# Design review: a nanobody against 7-cyano-7-deazaguanine synthase

The target is 7-cyano-7-deazaguanine synthase from Caldicellulosiruptor saccharolyticus.

Target sequence: MRAVVVLSGGMDSTTLLYDVKNQGYETYTISFLYGQKHSKELEFAKKTCELLKVPHKIVDISFFADLAPSALTKSSWSVPEGYYTDESMKQTVVPNRNMVFLSLATSYAISLKAQKLFYGAHAGDHPIYPDCRKEFVEAMKRSILLCDYQIVELEAPYVDLKKEDILKIGLKLGVDYSLTWSCYKGGEKACGRCGTCTERIEAFRKIGVKDPIEYEIEIDWDQKT

Starting nanobody, numbered sequentially: QWQLVESGGGLVQAGGSLRLSCTASGFSIRHFIMGWYRQTAGNEREWVAFILSNGATLYADSVKGRFTISRDNAKNTVYLQMNSLKPEDTAVYYCATGFAVDSEPGPGDDYWGQGTPVTVSS

The two are predicted to dock like this:
Amino acid sequence: MRAVVVLSGGMDSTTLLYDVKNQGYETYTISFLYGQKHSKELEFAKKTCELLKVPHKIVDISFFADLAPSALTKSSWSVPEGYYTDESMKQTVVPNRNMVFLSLATSYAISLKAQKLFYGAHAGDHPIYPDCRKEFVEAMKRSILLCDYQIVELEAPYVDLKKEDILKIGLKLGVDYSLTWSCYKGGEKACGRCGTCTERIEAFRKIGVKDPIEYEIEIDWDQKT
Amino acid sequence: QWQLVESGGGLVQAGGSLRLSCTASGFSIRHFIMGWYRQTAGNEREWVAFILSNGATLYADSVKGRFTISRDNAKNTVYLQMNSLKPEDTAVYYCATGFAVDSEPGPGDDYWGQGTPVTVSS
């Protein structure tokens, strides 16, 4: 059976890729350039795909950031303000982003005659919108089943899981978490202070395993929460 | 009509350097991903390097640290600087463009150049 995985290069989508490949699917991956400030996640996604010998397609949809020019969103690849918050990420993205990703990924899955489309349901990358929730997943699943004569089933197996549950799965699968990136900042080390870093650190603490990526701050991995 | 023309290939000794160029005509490269692929005799094309519309670069592990992709949107040209060349780098190098790039090129890739041969002698 053939499957497509939406791959961001974060913990959740990388774990999902290993999981899908371990299930025996002929696995293909798709990632999106959609206005993010840095390419760190895409670099790690590419490295993971090379390691696993899985085809990796990158689609440039950064032009969607220009759909509302009156919002003063810049389409250039550099932003003078240099924000380190969730707000800077949101400024460069089109609302309804996950429906756009899944629509494009469905077209890719149909072209491959794939039976499954998997996505990580945004547990770590984009925590803010309803388009990460189970109700959205079920509606998209129905819509995708109707798109074409090729039947593609949408799967979001992690939609109800906590970060530590996903990490537990990934550790059993042998995921190389050194080839993943979560931080909103694109520096050499993860900042350790942003929302996505905090969520990742907490997951590793709960499991009792040290995160293999480097942080700008000192982390007490033995601290219980 | 849209064209991509590669140049700068040739014969070079191992350890040497070459700079490949890919010039587009009939369209602007500004909003496209640009990529270099290579093909050895009897094999499928393999990706070498991509440069995204935002300027970010991606490299295959076999060339990382030795090759540098860059773009000059004003000249409508993409470059591949190849340093520390090895005999296994011998291939025909192709420039490609599109809204998407693929680590394994196949049916549906949109625009390719004619290719420029590179031979690295030992």

The target's site comprises a strand from His56 to Asp60, Leu33 on another strand, a loop from Gln36 to Ser39, and a helix bearing Glu43, Lys46, Lys47, Cys49 and Glu50. All structures and binding effects here are computed predictions, not experimental findings. Each step applies swaps to the best binder so far, called the reference.

## CDR2 and the target's Leu33 and Asp60

Step 1 combines Ser53Thr, Tyr59Gln and Asp102Arg. Binder Ser53 hydrogen-bonds to target Asp60, Tyr59 has no steady contact, and Asp102 forms a salt bridge with target Lys57. With these swaps, the modelled complex seems more loosely bound. No reliable pose emerges, but an arginine facing a lysine plausibly turns attraction into repulsion.

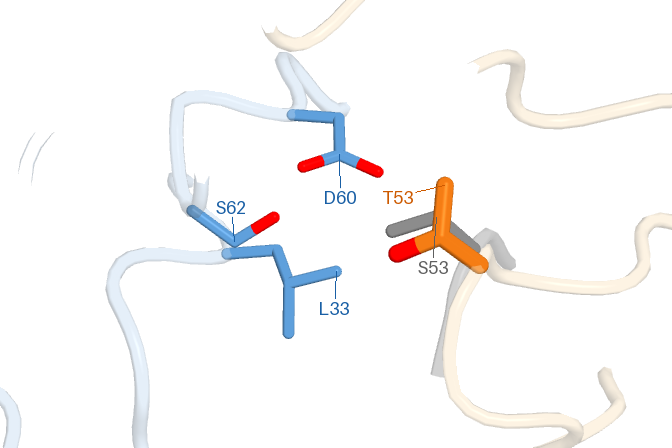
Ser53Thr laid onto the reference pose, with the old side chain gray, the new one orange, and target Leu33, Asp60 and Ser62 blue. Here and below, any dashes link polar atoms that lie close in one sampled model; the description keeps to bonds found in a majority of the models.

Step 2 tries Ser53Gly, Ala56Gly and Tyr59Phe; binder Ala56 only grazes target Ser39. The binder ends up binding worse in the prediction. Its placement is uncertain, though glycine removes the hydroxyl at position 53, and two glycines may loosen the loop.

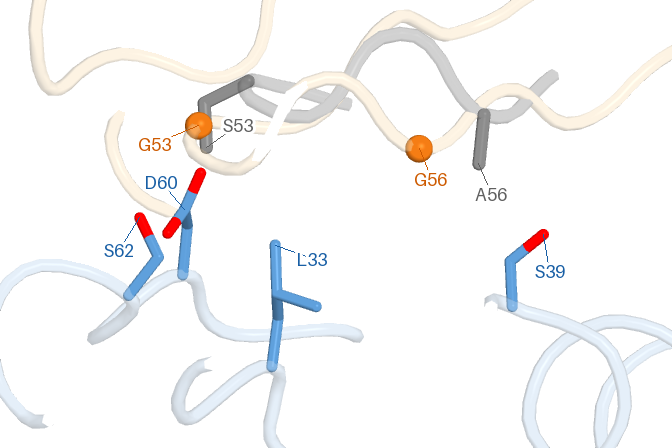
Ser53Gly and Ala56Gly near target Leu33, Ser39, Asp60 and Ser62.

Step 3 makes Leu52Tyr, Ala56Ser, Phe99Leu and Ala100Ile. Binder Leu52 rests on target Leu33, Phe99 pairs its backbone with target Asp60, and Ala100 lies against target Lys57 and Val59. The variant is predicted to bind less tightly than the reference. Tyrosine or isoleucine may crowd the interface, but without a dependable pose the cause stays open.

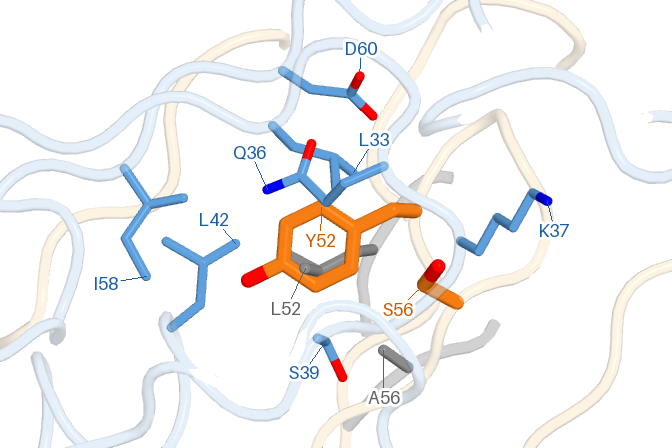
Leu52Tyr and Ala56Ser among target residues including Leu33, Gln36 and Ser39.

Step 4 pairs Leu52Ile, at the contact with target Leu33, with Tyr59Arg. When these are introduced, the computed complex is weaker and its geometry unresolved. Branching near the backbone may suit position 52 poorly, although the arginine could equally be responsible. The starting design remains the reference.

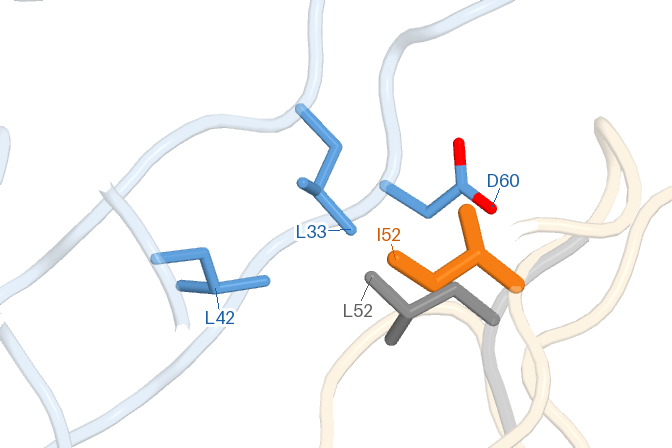
Leu52Ile beside target Leu33, Leu42 and Asp60.

## CDR3 and CDR1 along the target strand

Step 5 introduces Phe99Tyr and Glu104Thr. Binder Phe99 holds target Asp60 through the backbone, while Glu104 just brushes target Pro55. Predicted affinity improves, and this variant becomes the reference. Tyr99 keeps the backbone bond and Thr104 settles against Pro55, although binder Trp47 and Asp102 lose their packing against target Glu50 and Lys57, respectively. The closer fit at Pro55, or removing an acid near Glu50, may help; neither swap is tested alone.

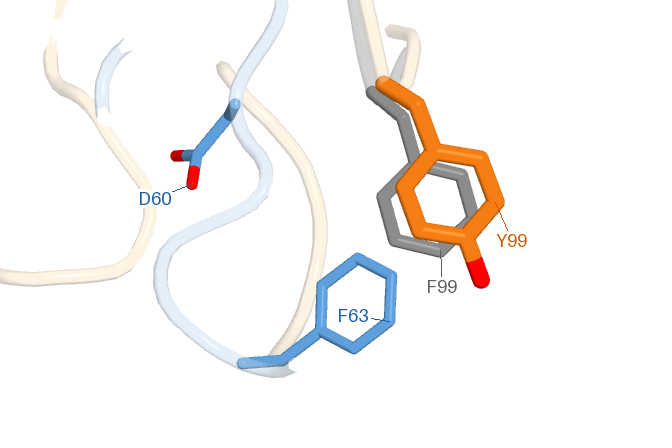
Phe99Tyr beside target Asp60 and Phe63.

Step 6 makes Ile33Met, Ala100Val and Ser103Thr. Binder Ile33 touches target Asp60, and Ala100 sits by target Lys57 and Val59. Ser103 contacts target Lys46 and hydrogen-bonds to target His56. Edited this way, the binder is expected to bind less strongly. There is no trustworthy pose to explain why.

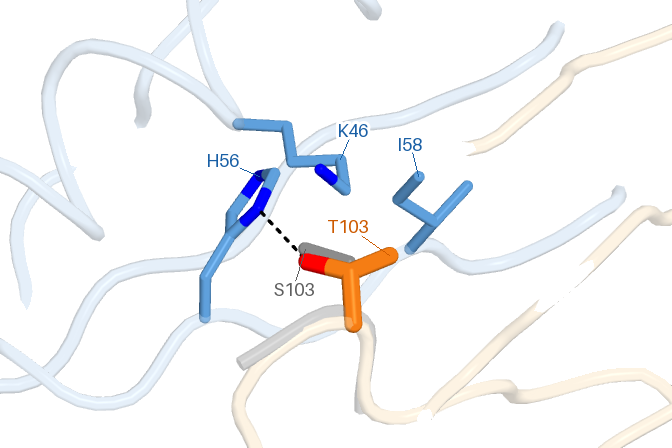
Ser103Thr beside target Lys46, His56 and Ile58.

Step 7 repeats Ile33Met and Ser103Thr alongside His31Tyr, at a CDR1 position with no lasting target contact. The modelled complex seems more loosely bound than the reference. Its pose is uncertain, and the shared swaps cannot be separated from their companions.

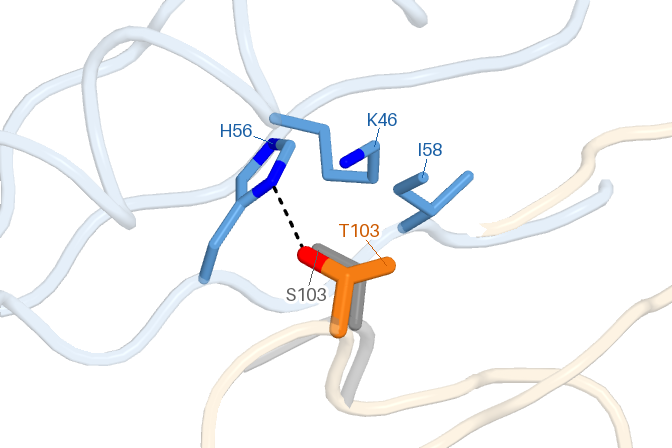
Ser103Thr in this variant, with target Lys46, His56 and Ile58.

Step 8 combines Ile33Met, Ala56Val, Tyr99Phe and Thr104Ala. Binder Ala56 has no steady partner in the reference, while Tyr99 and Thr104 meet target Asp60 and Pro55. The binder ends up binding far worse in the prediction, with no settled placement. Trimming residue 104 may forfeit its packing, and valine may fit badly in CDR2.

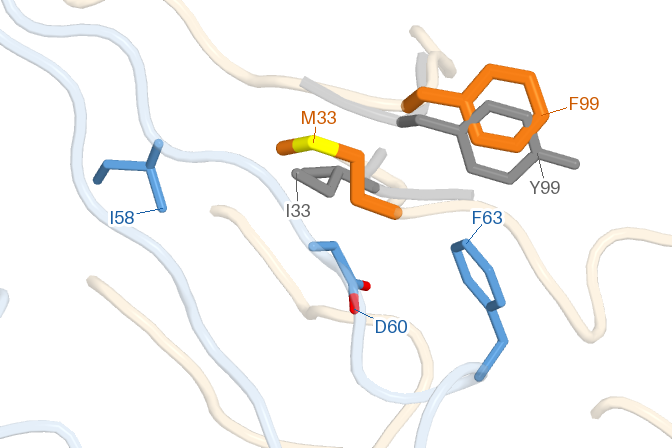
Tyr99Phe and Ile33Met near target Ile58, Asp60 and Phe63.

Step 9 tries Ile33Met and Tyr99Phe with Thr104Val, again altering the contacts with target Asp60 and Pro55. This variant is predicted to bind less tightly, so the reference stays that of step 5. Valine resembles threonine but lacks its hydroxyl, which suggests a role for that group, though the other swaps and an unreliable pose leave doubt.

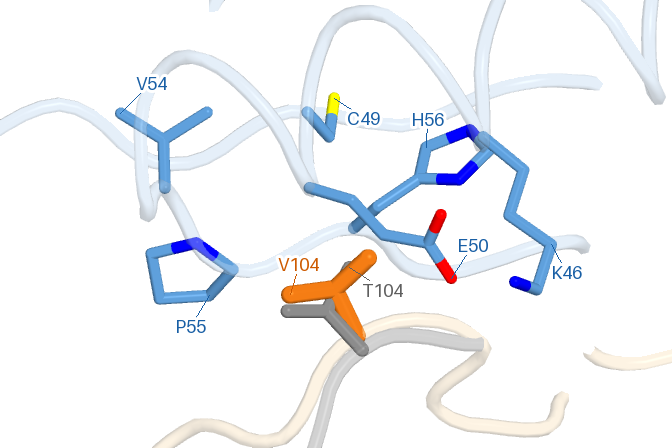
Thr104Val among target residues including Cys49, Glu50, Pro55 and His56.

Step 10 makes Phe32Gly, Ala56Ser, Val101Leu and Ser103Thr. Binder Phe32 and Ala56 lack steady contacts; Val101 and Ser103 pair their backbones with target Ile58 and His56. When these swaps are introduced, the computed complex is far tighter, and all four enter the reference.

Binder Ser56 now hydrogen-bonds to target Ser39, and Gly32 grazes target Asp60. Leu101 keeps the backbone pairing, while Thr103 retains the bonds to His56 and adds packing against Ile58. Binder Ile33 and Phe50 also reach Ile58, and framework Asp61 gains a salt bridge to target Lys46. The new polar contacts and fuller burial of Ile58 plausibly explain the gain. Ala56Ser and Ser103Thr also appear in earlier losing variants, so credit belongs to the combination.

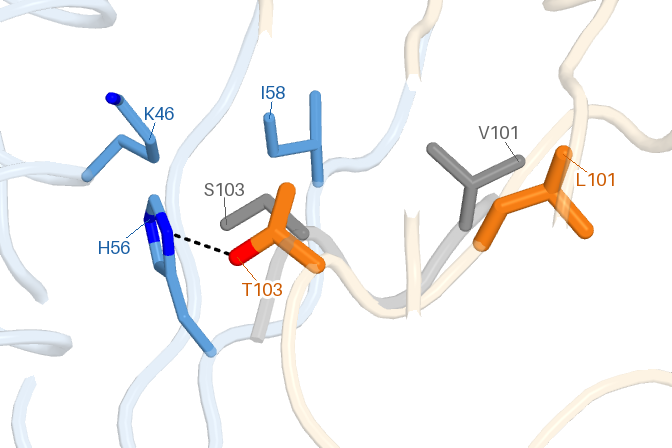
Ser103Thr and Val101Leu beside target Lys46, His56 and Ile58.

Step 11 applies Ile33Met, Ala100Val and Leu101Val. Binder Ile33 touches target Ile58 and Asp60, Ala100 touches target Lys57 and Val59, and Leu101 pairs with Ile58. So edited, the binder is expected to bind more strongly, and it becomes the reference.

All three positions keep their partners. Binder Asn54 trades packing against target Leu33 for a bond to the backbone of target Gln36, while Tyr99 and Thr103 add packing against target Asp60 and His56. Binder Phe50 leaves Ile58, and Ser53 loses a backbone bond to Asp60. The side chains may simply seat the loops better together. Ile33Met and Ala100Val both feature in step 6, so their effect probably depends on their surroundings.

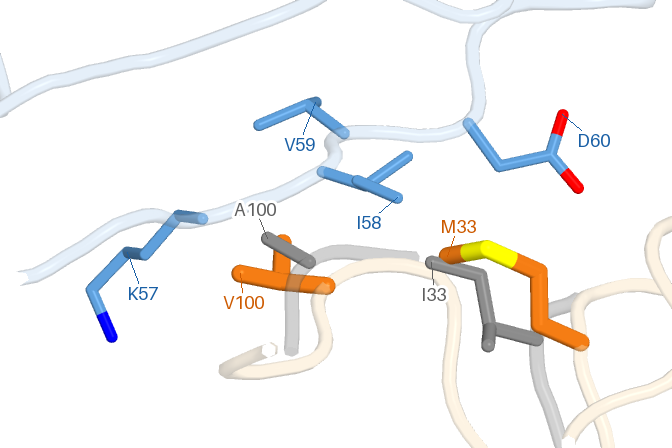
Ala100Val and Ile33Met along target Lys57, Ile58, Val59 and Asp60.

## The rim at target Ser39, Ser62 and the helix

Step 12 makes Ser53Phe, Ser56Asp, Leu58Ile and Val100Glu. Binder Ser53 bonds to target Asp60 and Ser62, and Ser56 to target Ser39. Leu58 leans on target Glu43, and Val100 on target Lys57 and Val59. The modelled complex seems far more loosely bound and has no dependable pose. Phenylalanine cannot replace serine's hydroxyl, and the two new acids may be costly to bury.

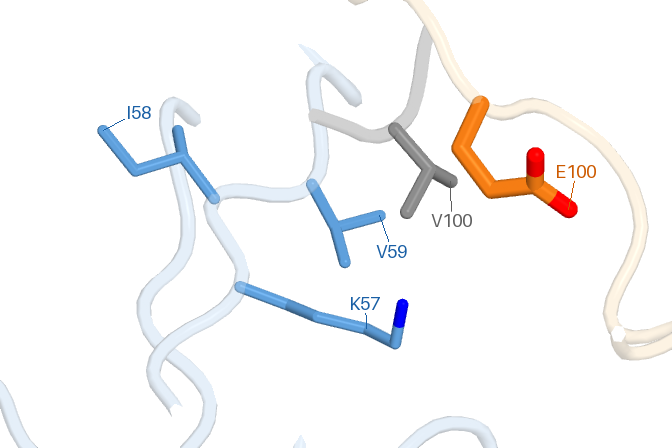
Val100Glu laid onto the reference pose, beside target Lys57, Ile58 and Val59.

Step 13 pairs Leu52Ile and Ser56Glu, at the contacts with target Leu33 and Ser39. The binder ends up binding far worse in the prediction. Yet Ile52 still touches Leu33, now joined by binder Met33, and Glu56 lies against target His38 and Ser39, bonding to the latter's side chain and backbone. Binder Asn54 loses its bond to target Gln36. These contacts hardly explain so large a drop; stripping water from the glutamate, or strain from isoleucine, may contribute.

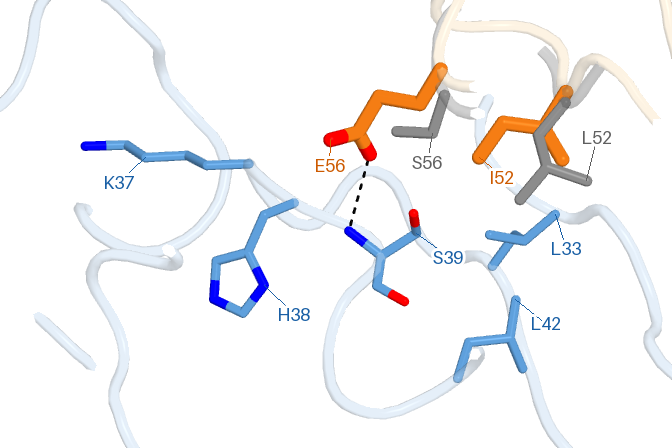
Ser56Glu and Leu52Ile near target Leu33, Lys37, His38, Ser39 and Leu42.

Step 14 combines Ser53Gln, Tyr99His, Thr103Ser and Thr104Ile. Binder Ser53 and Tyr99 both engage target Asp60, and Thr103 nestles among target Lys46, His56 and Ile58. Thr104 by now touches target Cys49 and Glu50 and bonds to the His56 backbone. Predicted affinity is sharply reduced, and the reference stands. The pose is unresolved, but losing the methyl at 103 and the hydroxyls at 53 and 104 could cost both packing and hydrogen bonds.

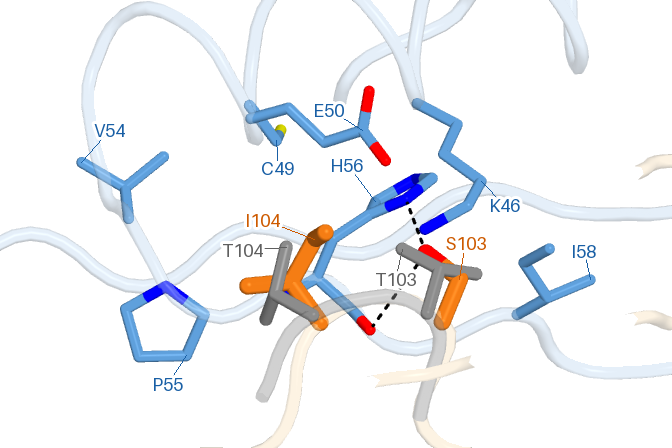
Thr104Ile and Thr103Ser among target residues including Lys46, Cys49, Glu50, His56 and Ile58.

## The interface as a whole

The best design comes from step 11. It is predicted to bind far better than the start, with moderate confidence in its interface, and carries Phe32Gly, Ile33Met, Ala56Ser, Phe99Tyr, Ala100Val, Ser103Thr and Glu104Thr.

Final sequence: QWQLVESGGGLVQAGGSLRLSCTASGFSIRHGMMGWYRQTAGNEREWVAFILSNGSTLYADSVKGRFTISRDNAKNTVYLQMNSLKPEDTAVYYCATGYVVDTTPGPGDDYWGQGTPVTVSS

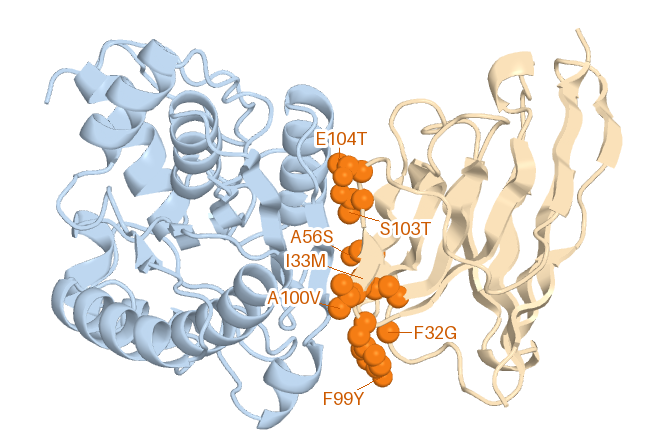
The final complex, with the target pale blue, the binder pale orange and side chains that differ from the start as orange spheres.

The predictions favor a CDR3 that pairs with the target strand, with binder positions 99, 101 and 103 bonding backbone to backbone with target Asp60, Ile58 and His56. The preferred side chains are tyrosine at 99, compact hydrophobics at 100 and 101, an acid at 102 facing target Lys57, and threonines at 103 and 104 for both packing and hydrogen bonding. In CDR1, they favor glycine at 32 beside a hydrophobic residue at 33 that covers target Ile58. In CDR2, they favor leucine at 52 against target Leu33, and serines at 53 and 56 for target Asp60, Ser62 and Ser39.

The predictions disfavor variants that replace binder Leu52 or Ser53, put acids at 56 or 100, reverse the charge at 102, or remove the hydroxyl of Thr104. Every swap is tested in company, so these preferences are firmer for combinations than for single residues.